# Reading a minibinder interface on a cupin protein

The binder covers a patch of an Actinomycetes cupin domain-containing protein where a strand runs into a proline-bearing loop beside a short helical stretch. The surface mixes hydrophobic side chains with charged ones, many of them acidic.

Target sequence: MQSLVSMSFAEPTEIREFPHGRLELFDLHGSAVGRFVLEPGWHWSRDVAPLAGTETCQQRHVAYLVSGNLHVSMNDGAYGVVKSGEVIHIEPGHDAWTVGEETVTVLDFADVATYAVDSAALRAAR

Starting binder, 63 residues: QLSREEVEREAQKIGEEYLKFFIKNKYTLEQVKKYLKLFRYPNEEVKELTKEIVLERFKKYLQ

Here is the predicted structure of the unmutated complex.
């Protein structure tokens, strides 16, 4: 096994589509790095929740916002708008949506391989 | 509170967006039904009408 692995963002391992956006996954030695491309009008609780089977996103994110503006609303009441050029840590238990007319692009380094996968299906497979 | 016309207009707009997505991504009827069962929207009238529009148009698309 090689001790050094690299990938281009031009060649995702998998593309996971949802309404108004997609997640591009990059498998790096079993860890998945992601690039989210989220169109104007995208809203997690409307577009992704039916695929995930949860009311709020339960994915932890450690991410860099490449472009656009992203509103994040935590279940505990914290909220804010993440802007281009910012890094953010988001705990499980949140909703999120694009702000304005610019596409939101996010690079996520918290292993996101199961994002938008039905949690009931994941539990059954174990 | 939205008027009947506003509800119809919004449901048609949103419905078209989801219908296009399901067609592009080759969803089956069962996958569409499963998605729509869990579909959420703040206005209940818009939500229900959107689900009806999408399901009926998707069934027609499959014929």
């Amino acid at each position: 096994m090689q001790s050094l692995v690299s990938m281009s963002f031009a060649e995702p391992t998998e593309i996971r589509e949802f309404p108004h956006g997609r997640l591009e996954l990059f498998d790096l030695h079993g860890s998945a790095v992601g690039r989210f491309v989220l169109e104007p009008g995208w809203h997690w609780s409307r577009d992704v929740a039916p695929l995930a089977g949860t009311e709020t996103c339960q994915q932890r994110h450690v991410a860099y916002l490449v472009s656009g503006n992203l509103h994040v609303s935590m279940n505990d009441g914290a909220y804010g708008v993440v802007k281009s050029g910012e890094v953010i840590h988001i705990e499980p238990g949140h909703d999120a949506w694009t702000v304005g007319e610019e596409t939101v692009t996010v690079l996520d380094f918290a292993d996101v391989a199961t994002y938008a996968v039905d949690s009931a299906a994941l539990r059954a497979a174990r | 509170q939205l008027s009947r016309e506003e509800v119809e207009r919004e449901a048609q707009k949103i419905g078209e967006e989801y219908l296009k997505f399901f067609i592009k991504n080759k969803y089956t009827l069962e996958q569409v039904k499963k998605y729509l069962k869990l579909f959420r929207y703040p206005n209940e009238e818009v939500k229900e009408l959107t689900k009806e529009i999408v399901l009926e148009r998707f069934k027609k698309y499959l014929q």

All structures and changes in binding described here come from computation, and none has been checked by experiment. Mutations always refer to the binder. Each candidate is built on the best design so far, called the baseline, and compared with it.

## 1. What does R40->G do to binding?

Prediction: R40->G is predicted to be very damaging. In the baseline, this loop arginine lies against target E55 and forms a salt bridge with it. With glycine, the binder cannot be placed reliably. Losing the positive side chain may matter, as may the extra flexibility glycine gives the loop. The baseline stands.

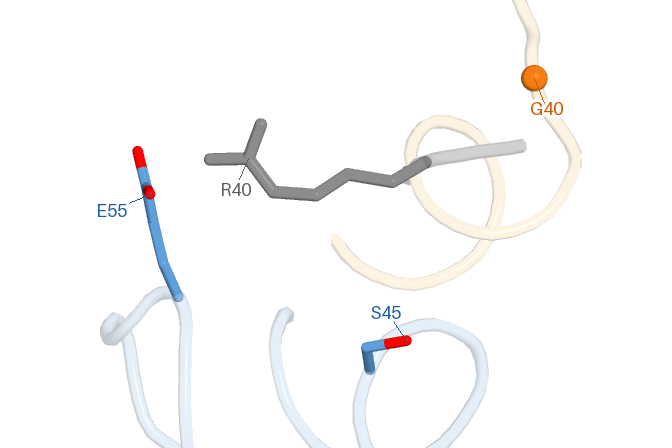
R40->G is overlaid on the baseline pose near target S45 and E55, with the old side chain gray, the new one orange and target residues blue. The close-ups each come from a single predicted structure, whose polar contacts are dashed; some don't hold up in repeat predictions, and the text doesn't count them.

## 2. How does Y41->L compare with the baseline?

Prediction: Y41->L is predicted to be harmless, with no clear gain. Tyrosine in this loop position rests on target R46, and leucine does the same. The contact apparently needs neither the ring nor its hydroxyl. The baseline keeps Y41.

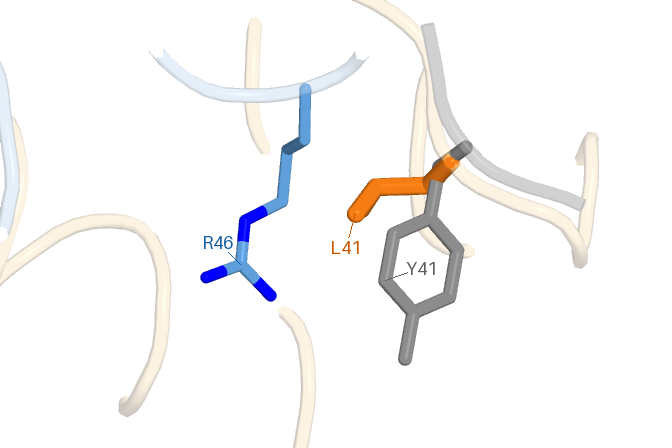
Y41->L is shown with target R46.

## 3. What follows from F21->W + F39->W?

Prediction: F21->W + F39->W is predicted to impair binding severely. In helix 1, W21 keeps the phenylalanine's contacts with target E17, F18 and P19 and adds a hydrogen bond to the F18 backbone. In the loop, W39 still lies on target R46, bonds to its backbone and reaches P50.

Elsewhere, binder Y18 loses target R46 and binder N25 loses target E17. The larger rings may displace their neighbours, but this pair cannot show which is responsible. Neither is kept.

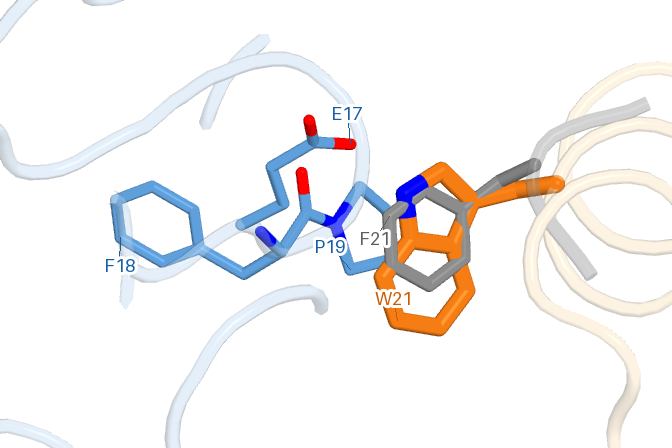
F21->W is shown with target E17, F18 and P19.

## 4. How does Y18->N + N25->D fare?

Prediction: Y18->N + N25->D is far inferior by the score, and is dropped. Both positions belong to helix 1, where Y18 contacts target P19, H20 and R46 and hydrogen-bonds to D47, while N25 touches target E17. The candidate has no dependable pose. Removing a broad ring and putting an acid near a glutamate are both plausible causes.

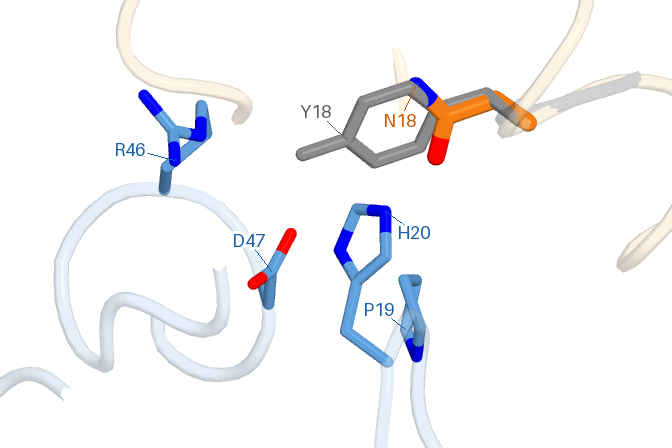
Y18->N is overlaid on the baseline pose near target P19, H20, R46 and D47.

## 5. What is the effect of Y35->Q + L38->W?

Prediction: Y35->Q + L38->W is predicted to be very harmful. In helix 2, Y35 nestles against target P19, P50 and L51 and hydrogen-bonds to the backbone of R46 and D47. L38 also touches P50. The model finds no convincing placement for the candidate. Glutamine may cover this hydrophobic patch poorly, or tryptophan may crowd it. The baseline is unchanged.

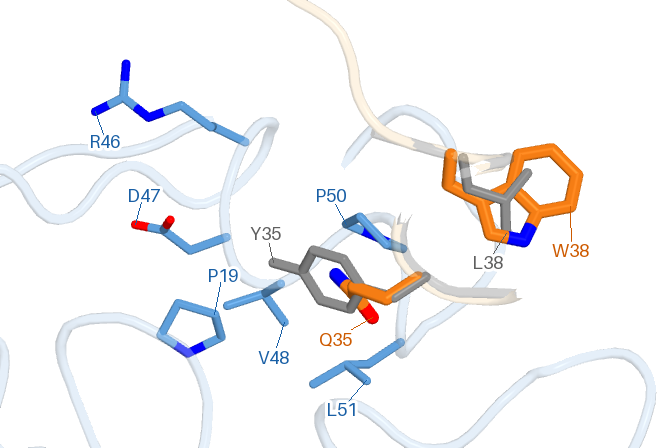
Y35->Q + L38->W is overlaid on the baseline pose near target P19, R46, D47, P50 and L51.

## 6. Where does Y27->S + Y35->F leave the design?

Prediction: With Y27->S + Y35->F, the design is predicted to bind much more weakly. Loop residue Y27 only grazes target L51. Phenylalanine at 35 retains a ring but lacks the hydroxyl that bonds to the target backbone. The pose becomes uncertain, perhaps through that loss, or perhaps because Y27 supports the binder's own fold. Both tyrosines stay.

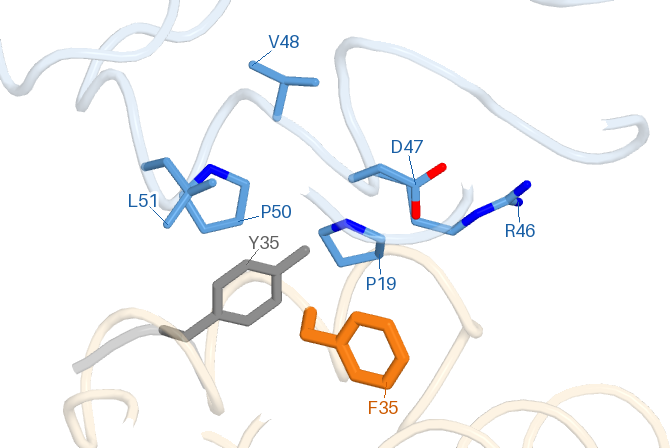
Y35->F is overlaid on the baseline pose near target P19, R46, D47, P50 and L51.

## 7. What does F39->W + R40->K do to binding?

Prediction: F39->W + R40->K is predicted to improve binding, and becomes the baseline. W39 extends the loop's contact from target R46 to P50. K40 gives up the salt bridge with target E55 and merely brushes S45, R46 and E55, while binder Y18 loses its contact with R46.

Broader coverage by tryptophan is a plausible benefit, though neither mutation is tested alone. The E55 salt bridge appears dispensable here. The result also shifts suspicion in candidate 3 toward W21.

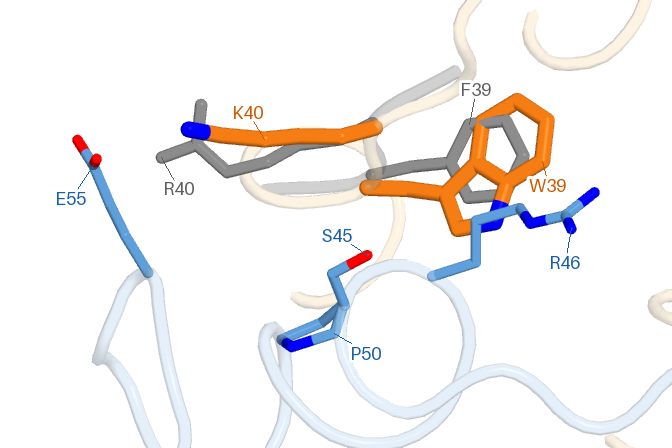
F39->W + R40->K is shown with target S45, R46, P50 and E55.

## 8. How does L38->R compare with the baseline?

Prediction: L38->R is predicted to be advantageous, and is carried forward with W39 and K40. Leucine in this helix 2 position touches only target P50. Arginine keeps that contact, hydrogen-bonds to the P50 backbone, reaches G53 and forms a salt bridge with D118. Binder W39 also gains a hydrogen bond to the backbone of target R46.

Arginine probably suits the site because its long stem can lie on proline while its charged tip reaches polar partners.

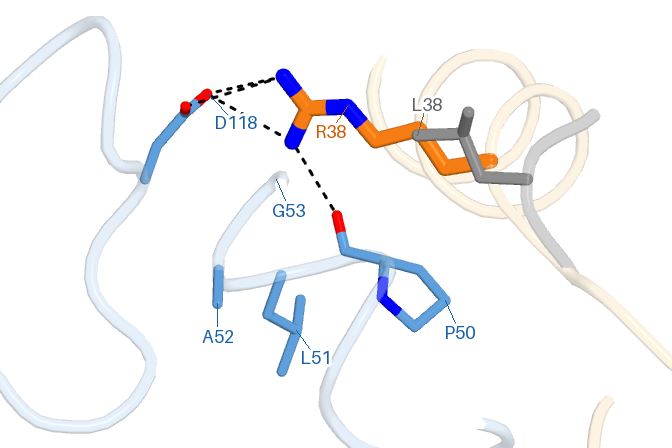
L38->R is shown with target P50, L51, A52, G53 and D118.

## 9. What follows from E17->M + Y35->F?

Prediction: E17->M + Y35->F is inferior by the score, and is set aside. In helix 1, methionine trades the glutamate's hydrogen bond to target H20 for packing against P19 and H20. F35 still sits on target P19, P50 and L51, but loses the bond to the D47 backbone.

Both candidates carrying F35 fall behind, which suggests that the hydroxyl matters. Each includes a second mutation, however, so the cause remains open.

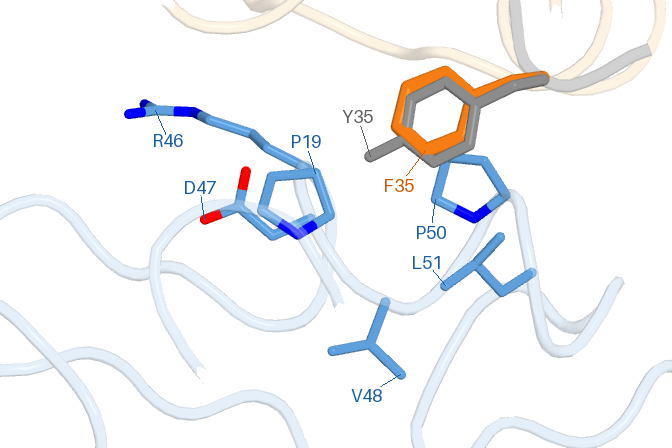
Y35->F is shown with target P19, R46, D47, P50 and L51.

## 10. How does Y35->E fare?

Prediction: A large loss of binding is predicted for Y35->E, a very damaging change. The tyrosine's packing on target P19, P50 and L51 and its bond to the D47 backbone give way to an unresolved pose. Glutamate is probably ill suited to a hydrophobic patch beside an acidic residue, and it cannot donate the hydrogen bond. Y35 stays.

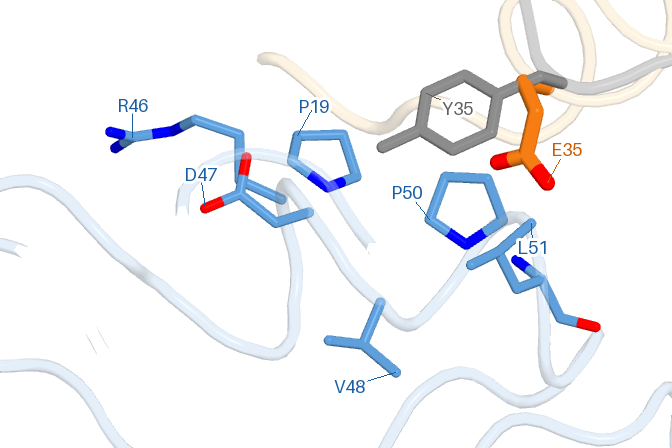
Y35->E is overlaid on the baseline pose near target P19, R46, D47, P50 and L51.

## 11. What is the effect of N25->D?

Prediction: N25->D is predicted to be very harmful. Asparagine in helix 1 rests against target E17, whereas aspartate makes no lasting contact with the target. Binder W39 also loses its bond to the backbone of target R46.

The side chains are similar in size, so repulsion from the target glutamate is a likely explanation. This mutation could account for candidate 4 by itself. N25 is retained.

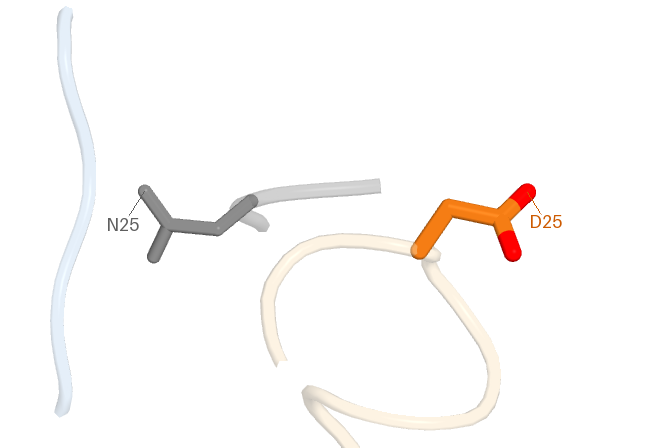
N25->D is shown with the old binder overlaid on the new pose, and no target residue is near enough to be drawn.

## 12. Where does R38->N leave the design?

Prediction: After R38->N, the design is predicted to bind more weakly. Asparagine still touches target P50, but loses the backbone hydrogen bond, the G53 contact and the D118 salt bridge. Together with the leucine comparison, this suggests that the position rewards reach and positive charge, and that polarity alone falls short. R38 stays.

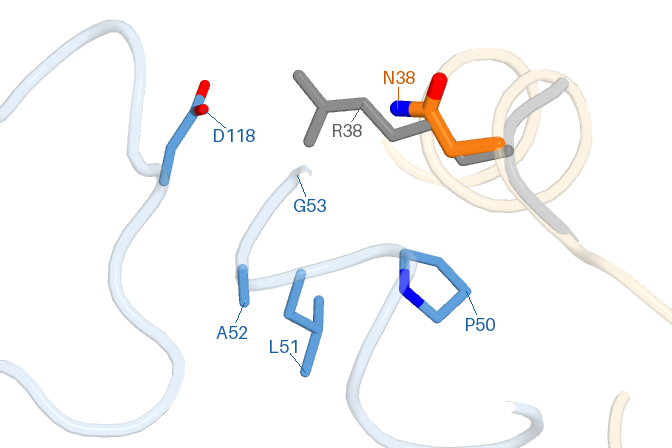
R38->N is shown with target P50, L51, A52, G53 and D118.

## 13. What does E17->D do to binding?

Prediction: E17->D is predicted to be tolerated, leaving binding about the same. Binder E17 hydrogen-bonds to target H20, while the shorter aspartate hardly reaches it. That bond therefore seems to contribute little, which points tentatively to F35 in candidate 9, although methionine could carry its own cost. The baseline keeps E17.

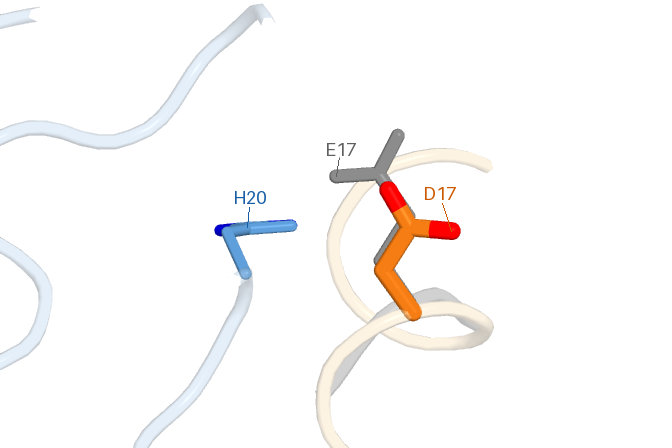
E17->D is shown with target H20.

## 14. How does Y18->H compare with the baseline?

Prediction: Y18->H is predicted to impair binding greatly, and is discarded. Tyrosine lies on target P19 and H20 and hydrogen-bonds to D47, but histidine only skims P19. Binder N25 loses contact with target E17, and binder K24 forms a salt bridge there instead. The smaller ring seems unable to span the site, and the new salt bridge does not make up for it.

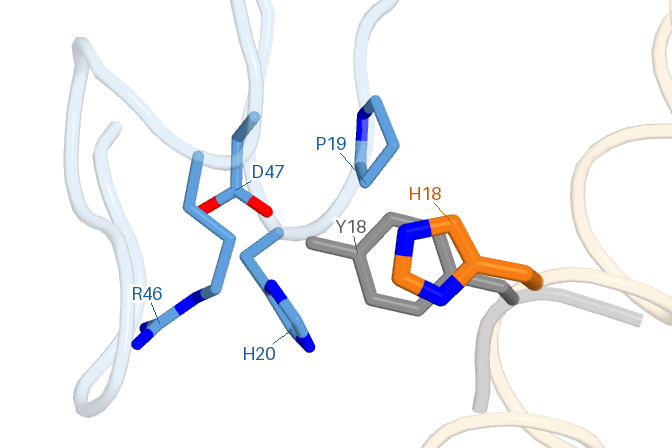
Y18->H is shown with target P19, H20, R46 and D47.

## 15. What follows from F21->H?

Prediction: By the score, F21->H is far inferior. Phenylalanine covers target E17, F18 and P19, and with histidine no trustworthy pose emerges. A smaller, more polar ring is probably a poor partner for the target's phenylalanine and proline. F21 remains.

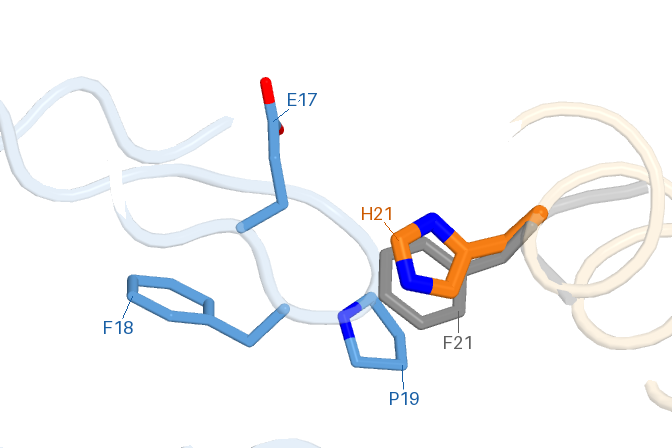
F21->H is overlaid on the baseline pose near target E17, F18 and P19.

## 16. How does Y18->L fare?

Prediction: Y18->L is predicted to be harmful, though less so than histidine. Leucine makes only faint contact with target P19 and loses both H20 and the hydrogen bond to D47. Binder W39 loses its bond to the backbone of target R46 as well. Hydrophobicity alone apparently cannot replace the tyrosine's length and hydroxyl, so Y18 stays.

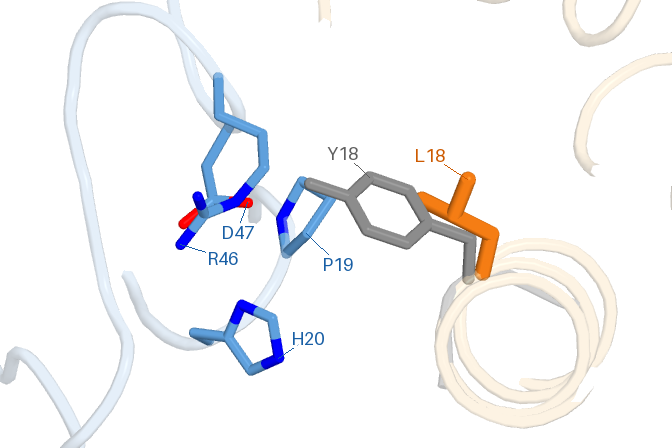
Y18->L is shown with target P19, H20, R46 and D47.

## 17. What is the effect of F21->V?

Prediction: F21->V is predicted to be very damaging, and is not adopted. Valine still touches target F18 and P19 but no longer reaches E17. Binder K24 gains a salt bridge with target E17, and binder Y27 settles against target L51, yet these do not compensate. Valine probably fills the space poorly, and its branched side chain is also less favourable in a helix.

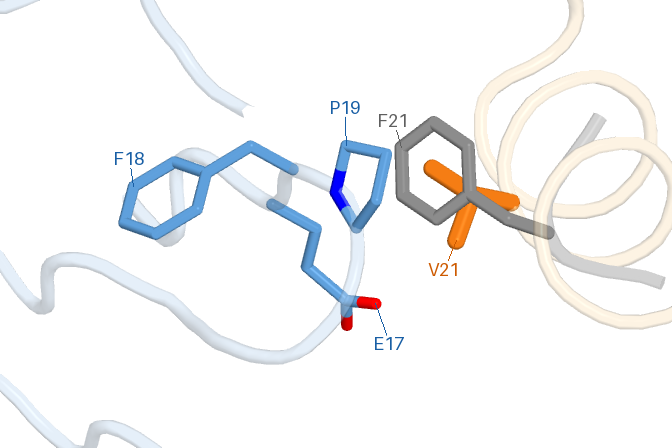
F21->V is shown with target E17, F18 and P19.

## What this target wants from a binder

The best design is candidate 8, which carries L38->R + F39->W + R40->K. It is predicted to bind much more tightly than the starting binder, and its interface is modelled with confidence.

Final sequence: QLSREEVEREAQKIGEEYLKFFIKNKYTLEQVKKYLKRWKYPNEEVKELTKEIVLERFKKYLQ

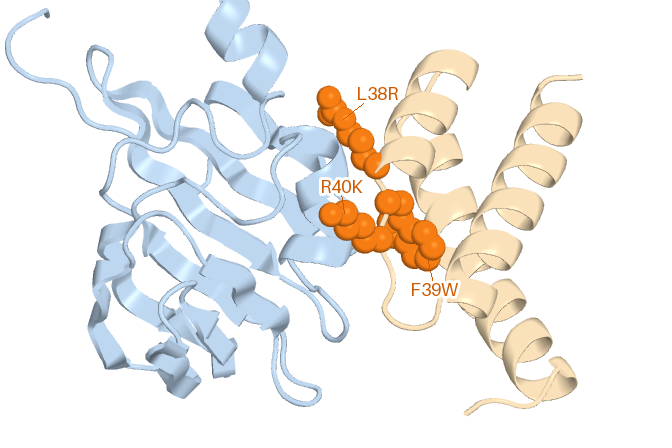
The final complex is shown with the target pale blue, the binder pale orange and the side chains that differ from the start as orange spheres.

The predictions favor three aromatic binder residues around target P19. Y18 also reaches target H20 and D47, F21 covers target E17 and F18, and Y35 lies on target P50 and L51 while bonding to the D47 backbone. Tyrosine outperforms histidine and leucine at 18, and phenylalanine outperforms histidine and valine at 21. Tryptophan at 21 and phenylalanine at 35 look unfavourable, but are tested only in pairs.

At binder position 38, the predictions favor a long, positive side chain that links target P50 to D118, which binder K34 also engages. In the loop they favor W39 with K40 as a pair. There is some latitude at binder position 17, which accepts aspartate, and at 41, where leucine is tolerated in the starting design.

The changes to avoid, by these predictions, are acids at binder positions 25 and 35, glycine at 40, and smaller side chains in place of the three central aromatics.